# Substitutions in an antibody Fv against a HicA family toxin

The target was an addiction module toxin of the HicA family, from an unclassified Streptomyces.

Target sequence: MARRGTAVAGSGGNSKLGTNKETEALAKIARKQGWTVEVTGGNHLKWTPPPLDKPKKDWTDEDREKQIPEICGLTPVSVAFVKLKNRLVKKGLNPKR

Starting Fv, with heavy (HC) and light (LC) chains each numbered sequentially: VH: QVQLQESGPGLVAPSQSLSITCTVSGFSLSSYDVNWVRQPPGKGLEWLGMILLLGEKVYNSALKSRLSISKDNSKSQVFLKMNSLHTDDTARYYCARDLTTAFGYWGQGTTVTVSS VL: DIVLTQSPASLSASVGETVTITCRASGNVDLSVAWYQQKQGKSPQLLVYYASELLDGVPSRFSGSGSGTQYSLKINSLQPDDFGSYYCQHDDEGTTFGGGTKLEIK

Computed backbone of the complex, before any changes:
Amino acid sequence: MARRGTAVAGSGGNSKLGTNKETEALAKIARKQGWTVEVTGGNHLKWTPPPLDKPKKDWTDEDREKQIPEICGLTPVSVAFVKLKNRLVKKGLNPKR
Amino acid sequence: QVQLQESGPGLVAPSQSLSITCTVSGFSLSSYDVNWVRQPPGKGLEWLGMILLLGEKVYNSALKSRLSISKDNSKSQVFLKMNSLHTDDTARYYCARDLTTAFGYWGQGTTVTVSS
Amino acid sequence: DIVLTQSPASLSASVGETVTITCRASGNVDLSVAWYQQKQGKSPQLLVYYASELLDGVPSRFSGSGSGTQYSLKINSLQPDDFGSYYCQHDDEGTTFGGGTKLEIK
């Protein structure tokens, strides 16, 4: 059942994705580096890289590929989580901060 | 330009082993995953396995006991080995590089025929 | 393990027609669905990733859609170059392909 007032994420101003601790921590790291991480369609996470420092006319094919958002299920675990993290690192995420 | 090219033995006898090399250019194997896919004549695509950028391997569970994937980043080469061949292993074998969760770049494939 | 069931297995259509190919997953695949075109004797080519995102350079008459367990590839106004085989693909811990749909000229 969807939540109403009691499902409000932290009346203390916390924006949670509703996923496991590992994914929440990774999202926090990504947001600090300028990524947007959001729940879409109610059941998926969308990870949007920060914009590049150059105009689109100067993008290489690799730049265009690395600007594609990543999509995963709401709660990736095990191999799915490792593969997600690797794809984010390919697109410039530093996972150690 | 991203390119992948498979090189294999062509004809192999049953019960022997298959070795195929995927040579890549236009990207670094330390930065991308490479997948292996095969297609028997007139049939569909079957994923065999992958090697991730950091070297972790994932295999099709039905074939796992017979497969080994490895790579040499400095040579830009990925290797597929399959043991205990059957005639059903006759197929075109492809390597492919990831683009998000999909396979954005494919080699031309190399045909392997398993026959006495 | 997720199983992808494509339908139809084969399809005959005329140039100018609109066709829809479906891919049903045995469980929720979280939009991690891609579509490929394979012409006779050629390697597969990616058309759509993440269920509905069209790869740059793919004609806009191709479109993908779906959610949960049901996904579709729609081809509007078929051209002669569109005939061939089409595969759906799901990626999670490993990768699975659908059985394919052969699209032939009527």
């Amino acid at each position: 059942m969807a939540r109403r007032g009691t499902a409000v994420a932290g009346s203390g101003g916390n924006s949670k994705l509703g996923t496991n601790k590992e994914t929440e921590a990774l999202a926090k790291i990504a947001r600090k580096q300028g990524w947007t991480v959001e729940v879409t369609g109610g059941n998926h996470l969308k990870w949007t890289p920060p914009p590049l420092d150059k105009p689109k006319k100067d993008w290489t094919d690799e730049d265009r590929e690395k600007q594609i958002p990543e999509i995963c299920g709401l709660t990736p675990v095990s191999v799915a989580f490792v593969k997600l993290k690797n794809r984010l690192v390919k697109k410039g995420l530093n996972p150690k901060r | 330009q991203v390119q992948l090219q498979e090189s294999g033995p062509g004809l192999v006898a049953p019960s022997q082993s298959l070795s195929i090399t995927c040579t890549v250019s236009g990207f670094s194997l330390s930065s991308y995953d490479v997948n292996w896919v095969r297609q028997p004549p007139g049939k569909g695509l079957e994923w065999l396995g992958m090697i991730l950028l950091l070297g972790e391997k994932v295999y099709n569970s039905a074939l796992k006991s017979r497969l080994s994937i490895s790579k040499d980043n400095s040579k830009s080469q990925v290797f597929l080995k399959m043991n205990s061949l059957h005639t059903d292993d006759t197929a075109r074998y492809y390597c492919a590089r990831d683009l998000t969760t999909a396979f954005g770049y494919w080699g031309q494939g190399t045909t392997v025929t398993v026959s006495s | 393990d997720i199983v992808l069931t494509q339908s139809p297995a084969s399809l005959s259509a005329s140039v100018g027609e609109t066709v829809t190919i479906t891919c049903r997953a045995s469980g929720n695949v979280d939009l991690s669905v891609a579509w490929y075109q394979q012409k006779q004797g050629k390697s597969p080519q990616l058309l759509v990733y993440y269920a509905s995102e069209l790869l740059d350079g793919v004609p806009s008459r191709f479109s993908g859609s779906g959610s949960g367990t049901q996904y579709s590839l729609k081809i509007n106004s078929l051209q002669p170059d569109d005939f061939g085989s089409y595969y759906c693909q799901h990626d999670d811990e490993g990768t699975t392909f659908g059985g394919g749909t052969k699209l032939e000229i009527k």

All structures and binding outcomes here were predicted, and none was measured.

## Trial 1: HC Thr101→Val

HC Thr101, in CDR-H3, rested against target Arg87. Relative to the parent sequence, valine was predicted to be detrimental to binding. It only grazed Arg87, while HC Thr100 traded packing for a hydrogen bond to target Glu70. The two side chains are similar in shape, so threonine's hydroxyl probably suited this charged neighborhood better than a methyl.

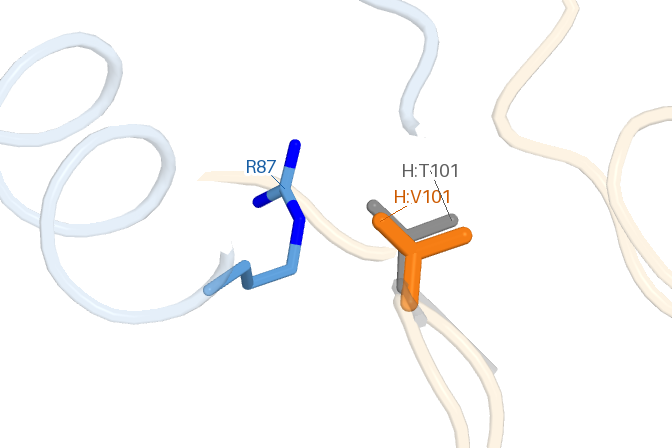
HC Thr101→Val beside target Arg87, with the old side chain gray, the new one orange and target residues blue. The close-ups each come from a single predicted structure, whose polar contacts are dashed; the text counts only contacts that most of the models share.

## Trial 2: HC Asp33→Ser

HC Asp33, in CDR-H1, formed a salt bridge with target Lys90. The prediction was that serine left binding about unchanged, so it was not kept. Ser33 made no lasting contact, but HC Leu52 and HC Val58 gained packing along the target helix. That packing, and the remaining bridge from HC Asp98 to Lys90, may have covered the loss.

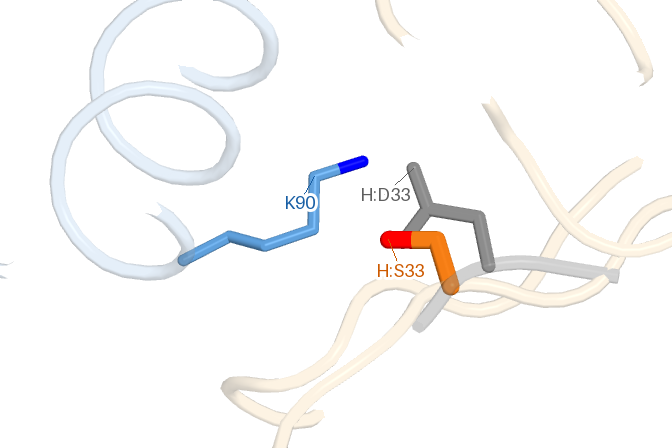
HC Asp33→Ser with target Lys90.

## Trial 3: LC Asp30→Ser

LC Asp30, in CDR-L1, lay against target His44 and Gly73, with a backbone hydrogen bond to His44. With serine, predicted affinity rose, and this variant became the parent sequence. Ser30 kept only the His44 packing. HC Leu52 gained contact with target Lys83, and HC Thr100 lost target Glu70. These contacts did not explain the gain, though a small neutral residue may have been cheaper to shield from water than a carboxylate.

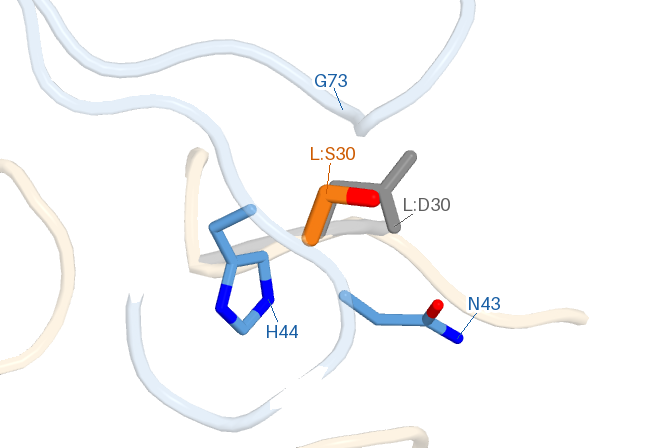
LC Asp30→Ser with target Asn43, His44 and Gly73.

## Trial 4: HC Leu53→Val / LC Asp91→Ala

HC Leu53, in CDR-H2, leaned on target Asn86, and LC Asp91, in CDR-L3, formed a salt bridge with target Lys83. Together the substitutions were predicted to harm binding. The shorter valine scarcely reached Asn86, and alanine offered Lys83 no partner. Either loss could have been responsible.

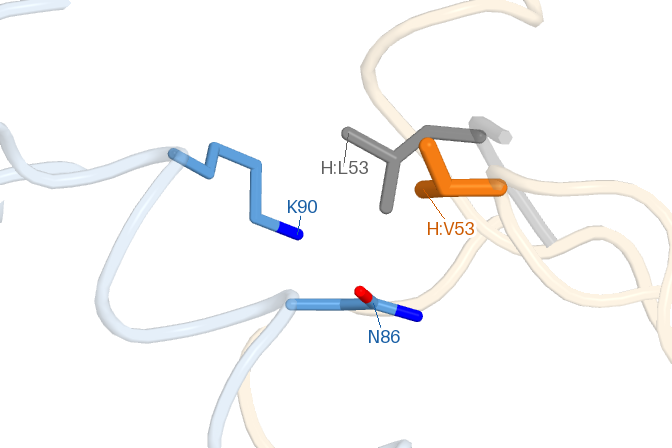
HC Leu53→Val with target Asn86 and Lys90.

## Trial 5: HC Thr100→Pro / LC Asn28→Thr

HC Thr100, in CDR-H3, packed against target Ile68, while LC Asn28, in CDR-L1, just brushed target Asn43. The prediction was that the pair weakened binding greatly, and the complex could not be modelled with confidence. Proline restricts the backbone and removes an amide hydrogen, so it may have distorted CDR-H3, but it was not tested alone.

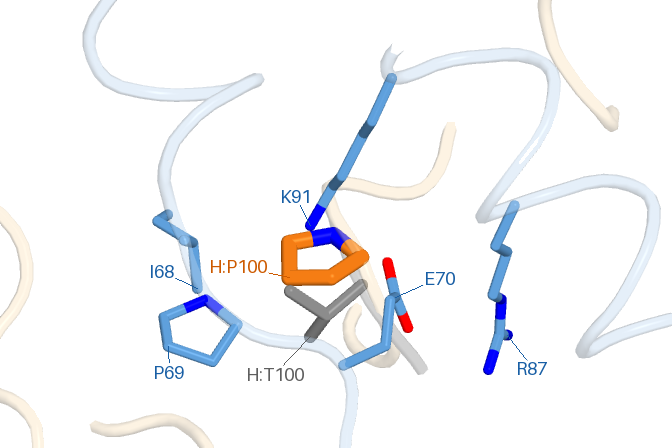
HC Thr100→Pro with target Ile68, Pro69, Glu70 and Arg87.

## Trial 6: HC Leu52→Trp

HC Leu52, in CDR-H2, lay against target Lys83. With tryptophan, predicted affinity was neither raised nor lowered, and the parent sequence stayed. The indole covered target Val82, Lys83 and Asn86, and hydrogen bonds appeared elsewhere, but HC Tyr32, HC Met50 and HC Leu53 lost their packing on that helix. The larger ring seemed to redistribute contact for no net benefit.

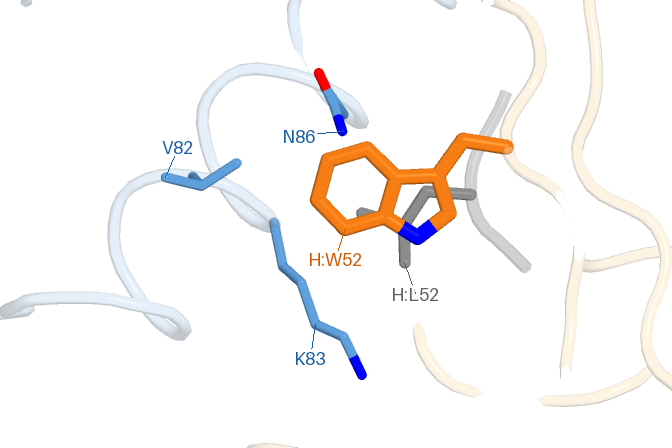
HC Leu52→Trp with target Val82, Lys83 and Asn86.

## Trial 7: HC Leu52→Arg

The same leucine, beside target Lys83, was next replaced by arginine. This was predicted to be strongly detrimental to binding, and no reliable binding arrangement emerged. Since tryptophan had fitted, size was an unlikely cause. More probably, a positive charge was unwelcome against a helix carrying Lys83, Arg87 and Lys90.

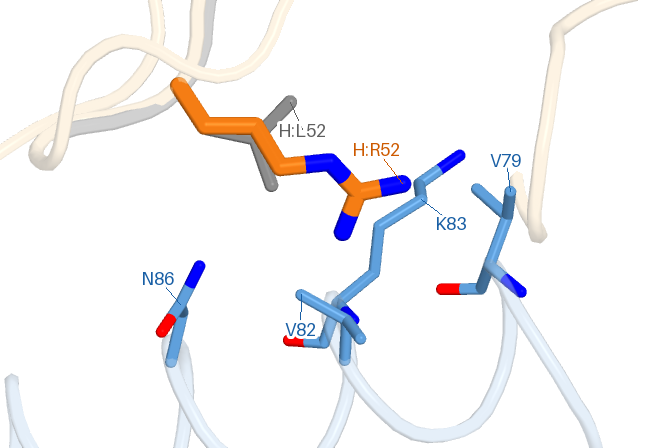
HC Leu52→Arg, laid onto the parent's pose, with target Val79, Val82, Lys83 and Asn86.

## Trial 8: LC Tyr50→Asp

LC Tyr50, in CDR-L2, packed against target Glu70 and Ile71 and hydrogen-bonded to Glu70 and the Ile71 backbone. The prediction was that aspartate weakened binding severely, leaving the Fv's placement uncertain. It probably could not replace the ring's surface or the hydroxyl's reach, and would have brought a like charge toward Glu70.

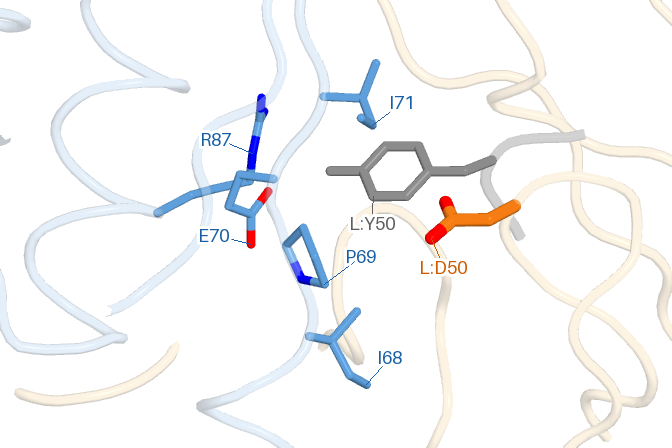
LC Tyr50→Asp with target Ile68, Pro69, Glu70, Ile71 and Arg87.

## Trial 9: HC Val58→Leu / LC Tyr49→His

HC Val58, in CDR-H2, grazed target Val79, and the framework residue LC Tyr49 rested on target Ile68. With both substitutions, predicted affinity fell sharply. Leu58 remained marginal, His49 hardly met Ile68, and LC Glu93 lost its backbone hydrogen bond to target Lys83. The smaller, more polar histidine was plausibly a poor cover for isoleucine, although the leucine may have contributed.

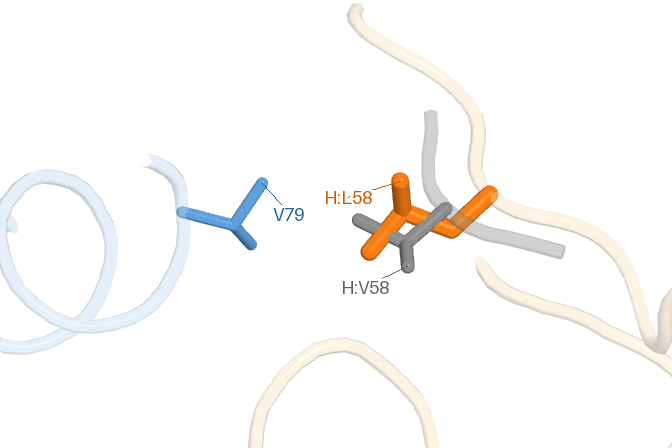
HC Val58→Leu with target Val79.

## Trial 10: HC Glu56→Lys / HC Tyr105→Gly

HC Glu56, in CDR-H2, lightly touched target Val82 and Asn86, and HC Tyr105, in CDR-H3, skimmed target Glu65. The pair was predicted to be very detrimental to binding, with no trustworthy model of the complex. Such faint contacts did not account for this. Lysine may have been repelled by the basic helix, or glycine may have loosened the base of CDR-H3.

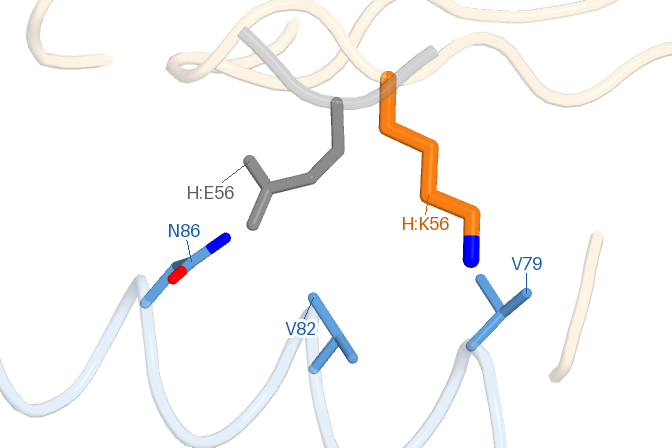
HC Glu56→Lys with target Val79, Val82 and Asn86.

## Trial 11: LC Leu31→Arg

LC Leu31, in CDR-L1, sat against target His44. The prediction was that arginine weakened binding. Arg31 still met His44 but gained no polar partner, and HC Thr101 lost contact with target Arg87. A long, charged side chain perhaps suited this spot less well than a compact hydrophobic one.

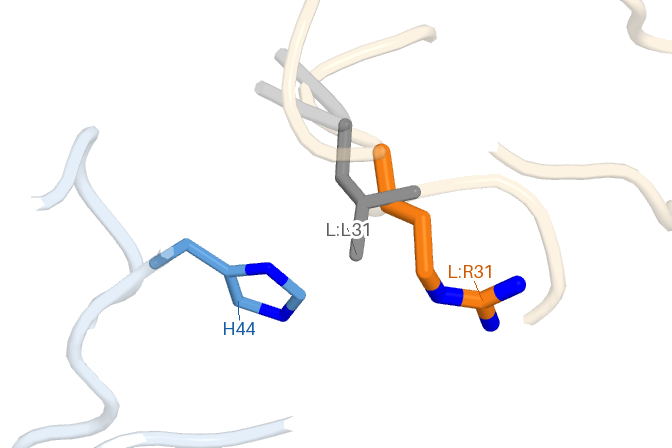
LC Leu31→Arg with target His44.

## Trial 12: HC Tyr32→Trp

HC Tyr32, in CDR-H1, lay against target Lys90. With tryptophan, predicted affinity was raised, and this variant became the parent sequence. Trp32 kept Lys90, extended to target Glu62 and Lys66, and hydrogen-bonded to Glu62. HC Asp33 and HC Tyr105 gained hydrogen bonds to target Asn86 and Glu65, respectively, while HC Leu52 and LC Glu93 lost contacts with target Lys83. The indole probably helped by spanning both helices while offering an NH donor to the glutamate.

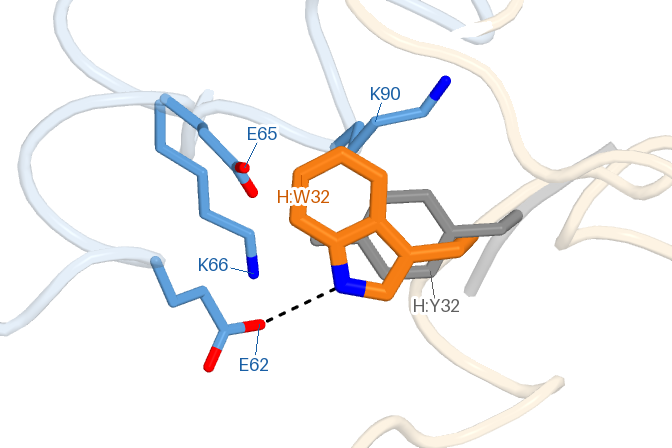
HC Tyr32→Trp with target Glu62, Glu65, Lys66 and Lys90.

## Trial 13: HC Leu54→Gln / LC Ser30→Tyr

HC Leu54, in CDR-H2, brushed target Asn86, and LC Ser30 packed against target His44. Together the substitutions were predicted to be highly detrimental to binding. Gln54 held no stable contact, whereas Tyr30 hydrogen-bonded to His44 and reached target Ile71. Across the interface, however, HC Trp32 and HC Tyr105 lost their hydrogen bonds, and LC Asp56 came close to the like-charged target Asp61. The bulky tyrosine may have tilted the Fv, though its effect was not isolated.

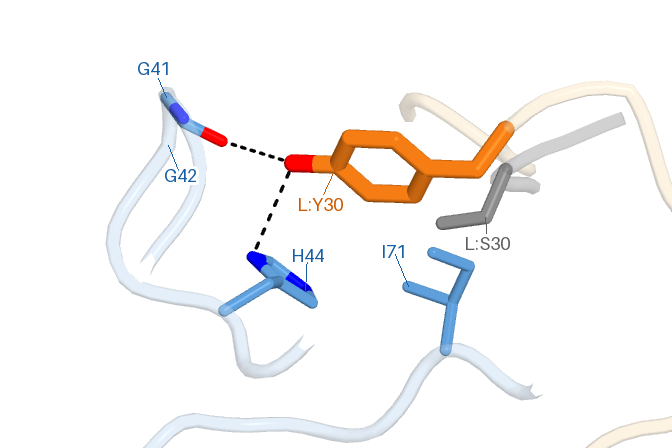
LC Ser30→Tyr, with the old binder laid onto the new pose, beside target Gly41, Gly42, His44 and Ile71.

## Trial 14: HC Leu52→Phe / HC Arg97→Gly

HC Leu52 now rested on target Asn86, and HC Arg97, in CDR-H3, formed a salt bridge with target Glu65. The prediction was that this pair weakened binding drastically, and no dependable pose was found. Position 52 had tolerated a larger aromatic in an earlier parent, so glycine was the likelier cause. It removed the charge partner for Glu65 and may have made the loop floppier.

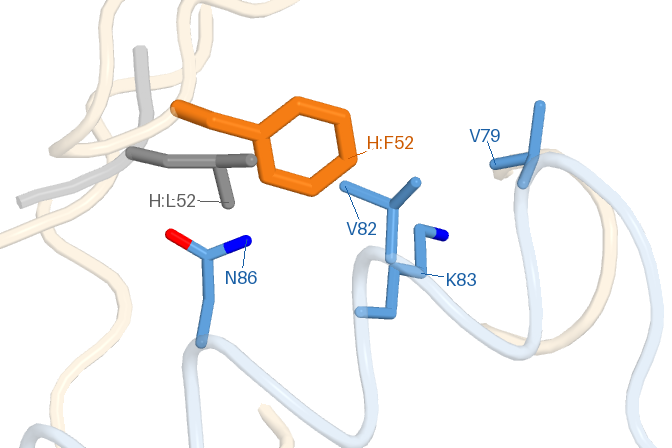
HC Leu52→Phe with target Val79, Val82, Lys83 and Asn86.

## Trial 15: LC Ser30→Thr / LC Leu31→Ile

LC Ser30 and LC Leu31 both lay against target His44. With threonine and isoleucine, predicted affinity rose, and both were carried into the parent sequence. Thr30 only skimmed His44 and Gly73, but Ile31 packed against His44 and target Ile71 and made a backbone hydrogen bond to His44. LC Glu93 regained its bond to target Lys83, and heavy-chain packing rearranged. The β-branched residues may have steadied CDR-L1 against the target strands, though neither could be credited alone.

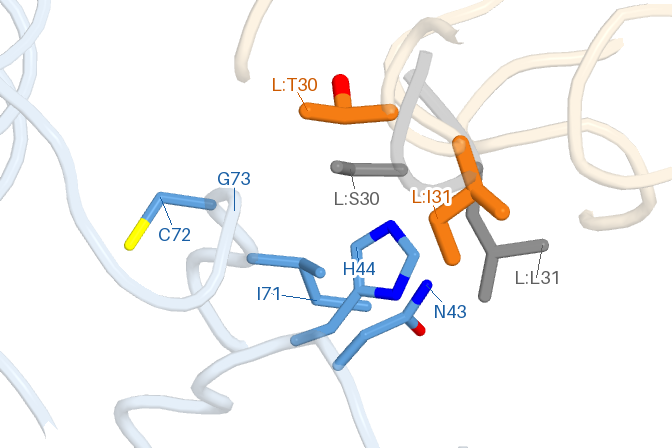
LC Ser30→Thr / LC Leu31→Ile with target Asn43, His44, Ile71, Cys72 and Gly73.

## Trial 16: LC Ile31→Met / LC Asp92→Tyr

LC Ile31 engaged target His44 and Ile71, and LC Asp92, in CDR-L3, made a backbone hydrogen bond to target Lys83. The pair was predicted to be very harmful to binding. The pose shifted, Met31 lost steady contact, and Tyr92 met target Cys72 and the Gly73 backbone instead of Lys83. CDR-H2 gained packing, but HC Trp32 lost its Glu62 hydrogen bond and its Glu65 and Lys66 contacts. The flexible methionine or the bulky tyrosine could have displaced the Fv.

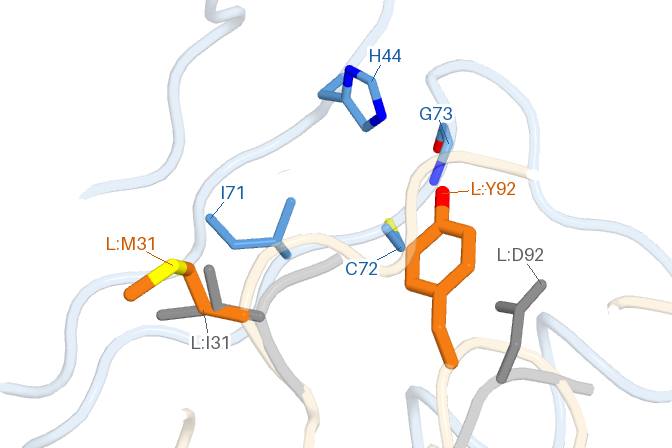
LC Ile31→Met / LC Asp92→Tyr, with the old binder laid onto the new pose, beside target His44, Ile71, Cys72 and Gly73.

## Trial 17: HC Ser31→Thr

HC Ser31, in CDR-H1, made glancing contact with target Lys66 and Lys90. The prediction was that threonine left binding essentially unchanged, and it was not kept. Thr31 also grazed target Glu62, and LC Tyr50 gained a hydrogen bond to the target Pro69 backbone. Position 31 was probably too peripheral for an extra methyl to matter.

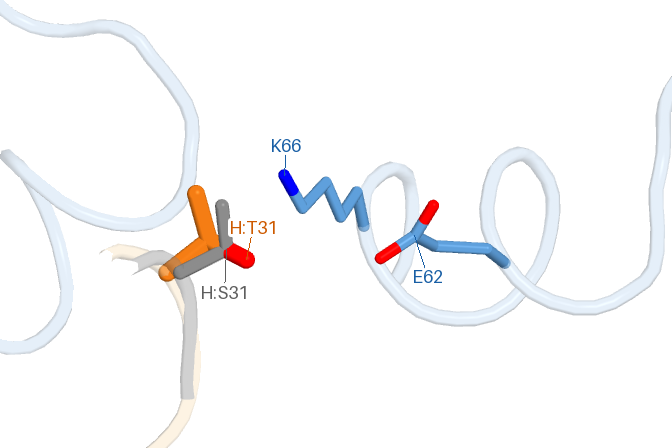
HC Ser31→Thr with target Glu62 and Lys66.

## Trial 18: LC Asp92→Asn / LC Glu93→Arg

These CDR-L3 residues each made a backbone hydrogen bond to target Lys83, and LC Glu93 also lay against target Val79. With both replaced, predicted affinity was about the same, and the parent sequence stayed. The Val79 packing disappeared, but the hydrogen bonds survived. Their reliance on the main chain probably explained why even a charge reversal was tolerated.

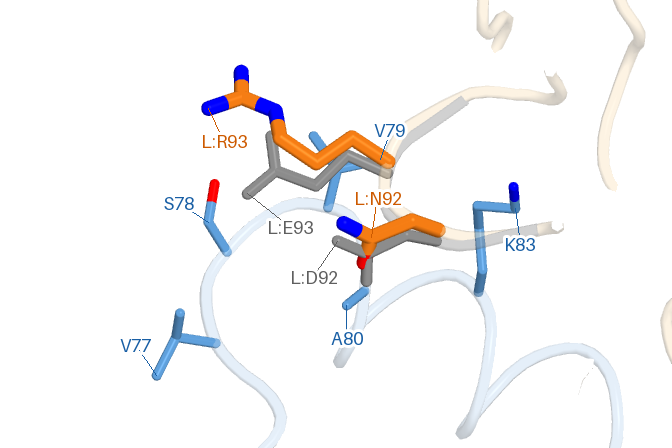
LC Asp92→Asn / LC Glu93→Arg with target Val77, Ser78, Val79, Ala80 and Lys83.

## The best design

The best design came from trial 15 and differed from the start by HC Tyr32→Trp / LC Asp30→Thr / LC Leu31→Ile. It was predicted to bind far better than the starting Fv, through a confidently modelled interface.

Final sequence: VH: QVQLQESGPGLVAPSQSLSITCTVSGFSLSSWDVNWVRQPPGKGLEWLGMILLLGEKVYNSALKSRLSISKDNSKSQVFLKMNSLHTDDTARYYCARDLTTAFGYWGQGTTVTVSS VL: DIVLTQSPASLSASVGETVTITCRASGNVTISVAWYQQKQGKSPQLLVYYASELLDGVPSRFSGSGSGTQYSLKINSLQPDDFGSYYCQHDDEGTTFGGGTKLEIK

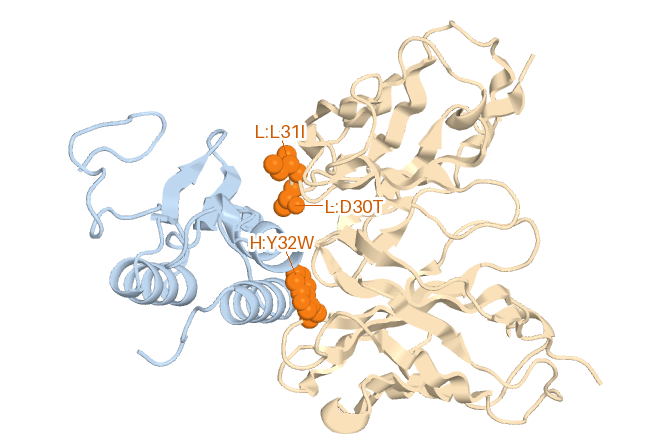
The whole final complex, with the target pale blue, the binder pale orange and side chains that differ from the start as orange spheres.

## What the predictions favored for this target

The basic helix of the target was matched by acidic side chains, with LC Asp91 at Lys83 and HC Asp98 and HC Asp33 at Lys90, although Asp33 was replaceable early on. Large neutral residues at HC 52 and leucine at HC 53 suited the surface around target Asn86, and threonine was preferred to valine at HC 101, beside target Arg87. LC 92 and 93 held Lys83 through their backbone and tolerated changes in charge.

At the target's Glu62–Lys66 helix, the predictions favored tryptophan at HC 32, with HC Arg97 and HC Tyr105 engaging Glu65. Target Ile68 was covered by HC Leu99, HC Thr100 and LC Tyr49, while Glu70 and Ile71 called for the ring and hydroxyl of LC Tyr50. Near target His44, a small neutral residue at LC 30 and a branched hydrophobic one at LC 31 did best.

The predictions argued against arginine at HC 52 or LC 31, and against aspartate at LC 50. Glycine or proline in CDR-H3, histidine at LC 49 and tyrosine at LC 30 or 92 also looked risky, though each was tried only in a pair. New local contacts did not improve predicted binding when established ones were lost across the interface.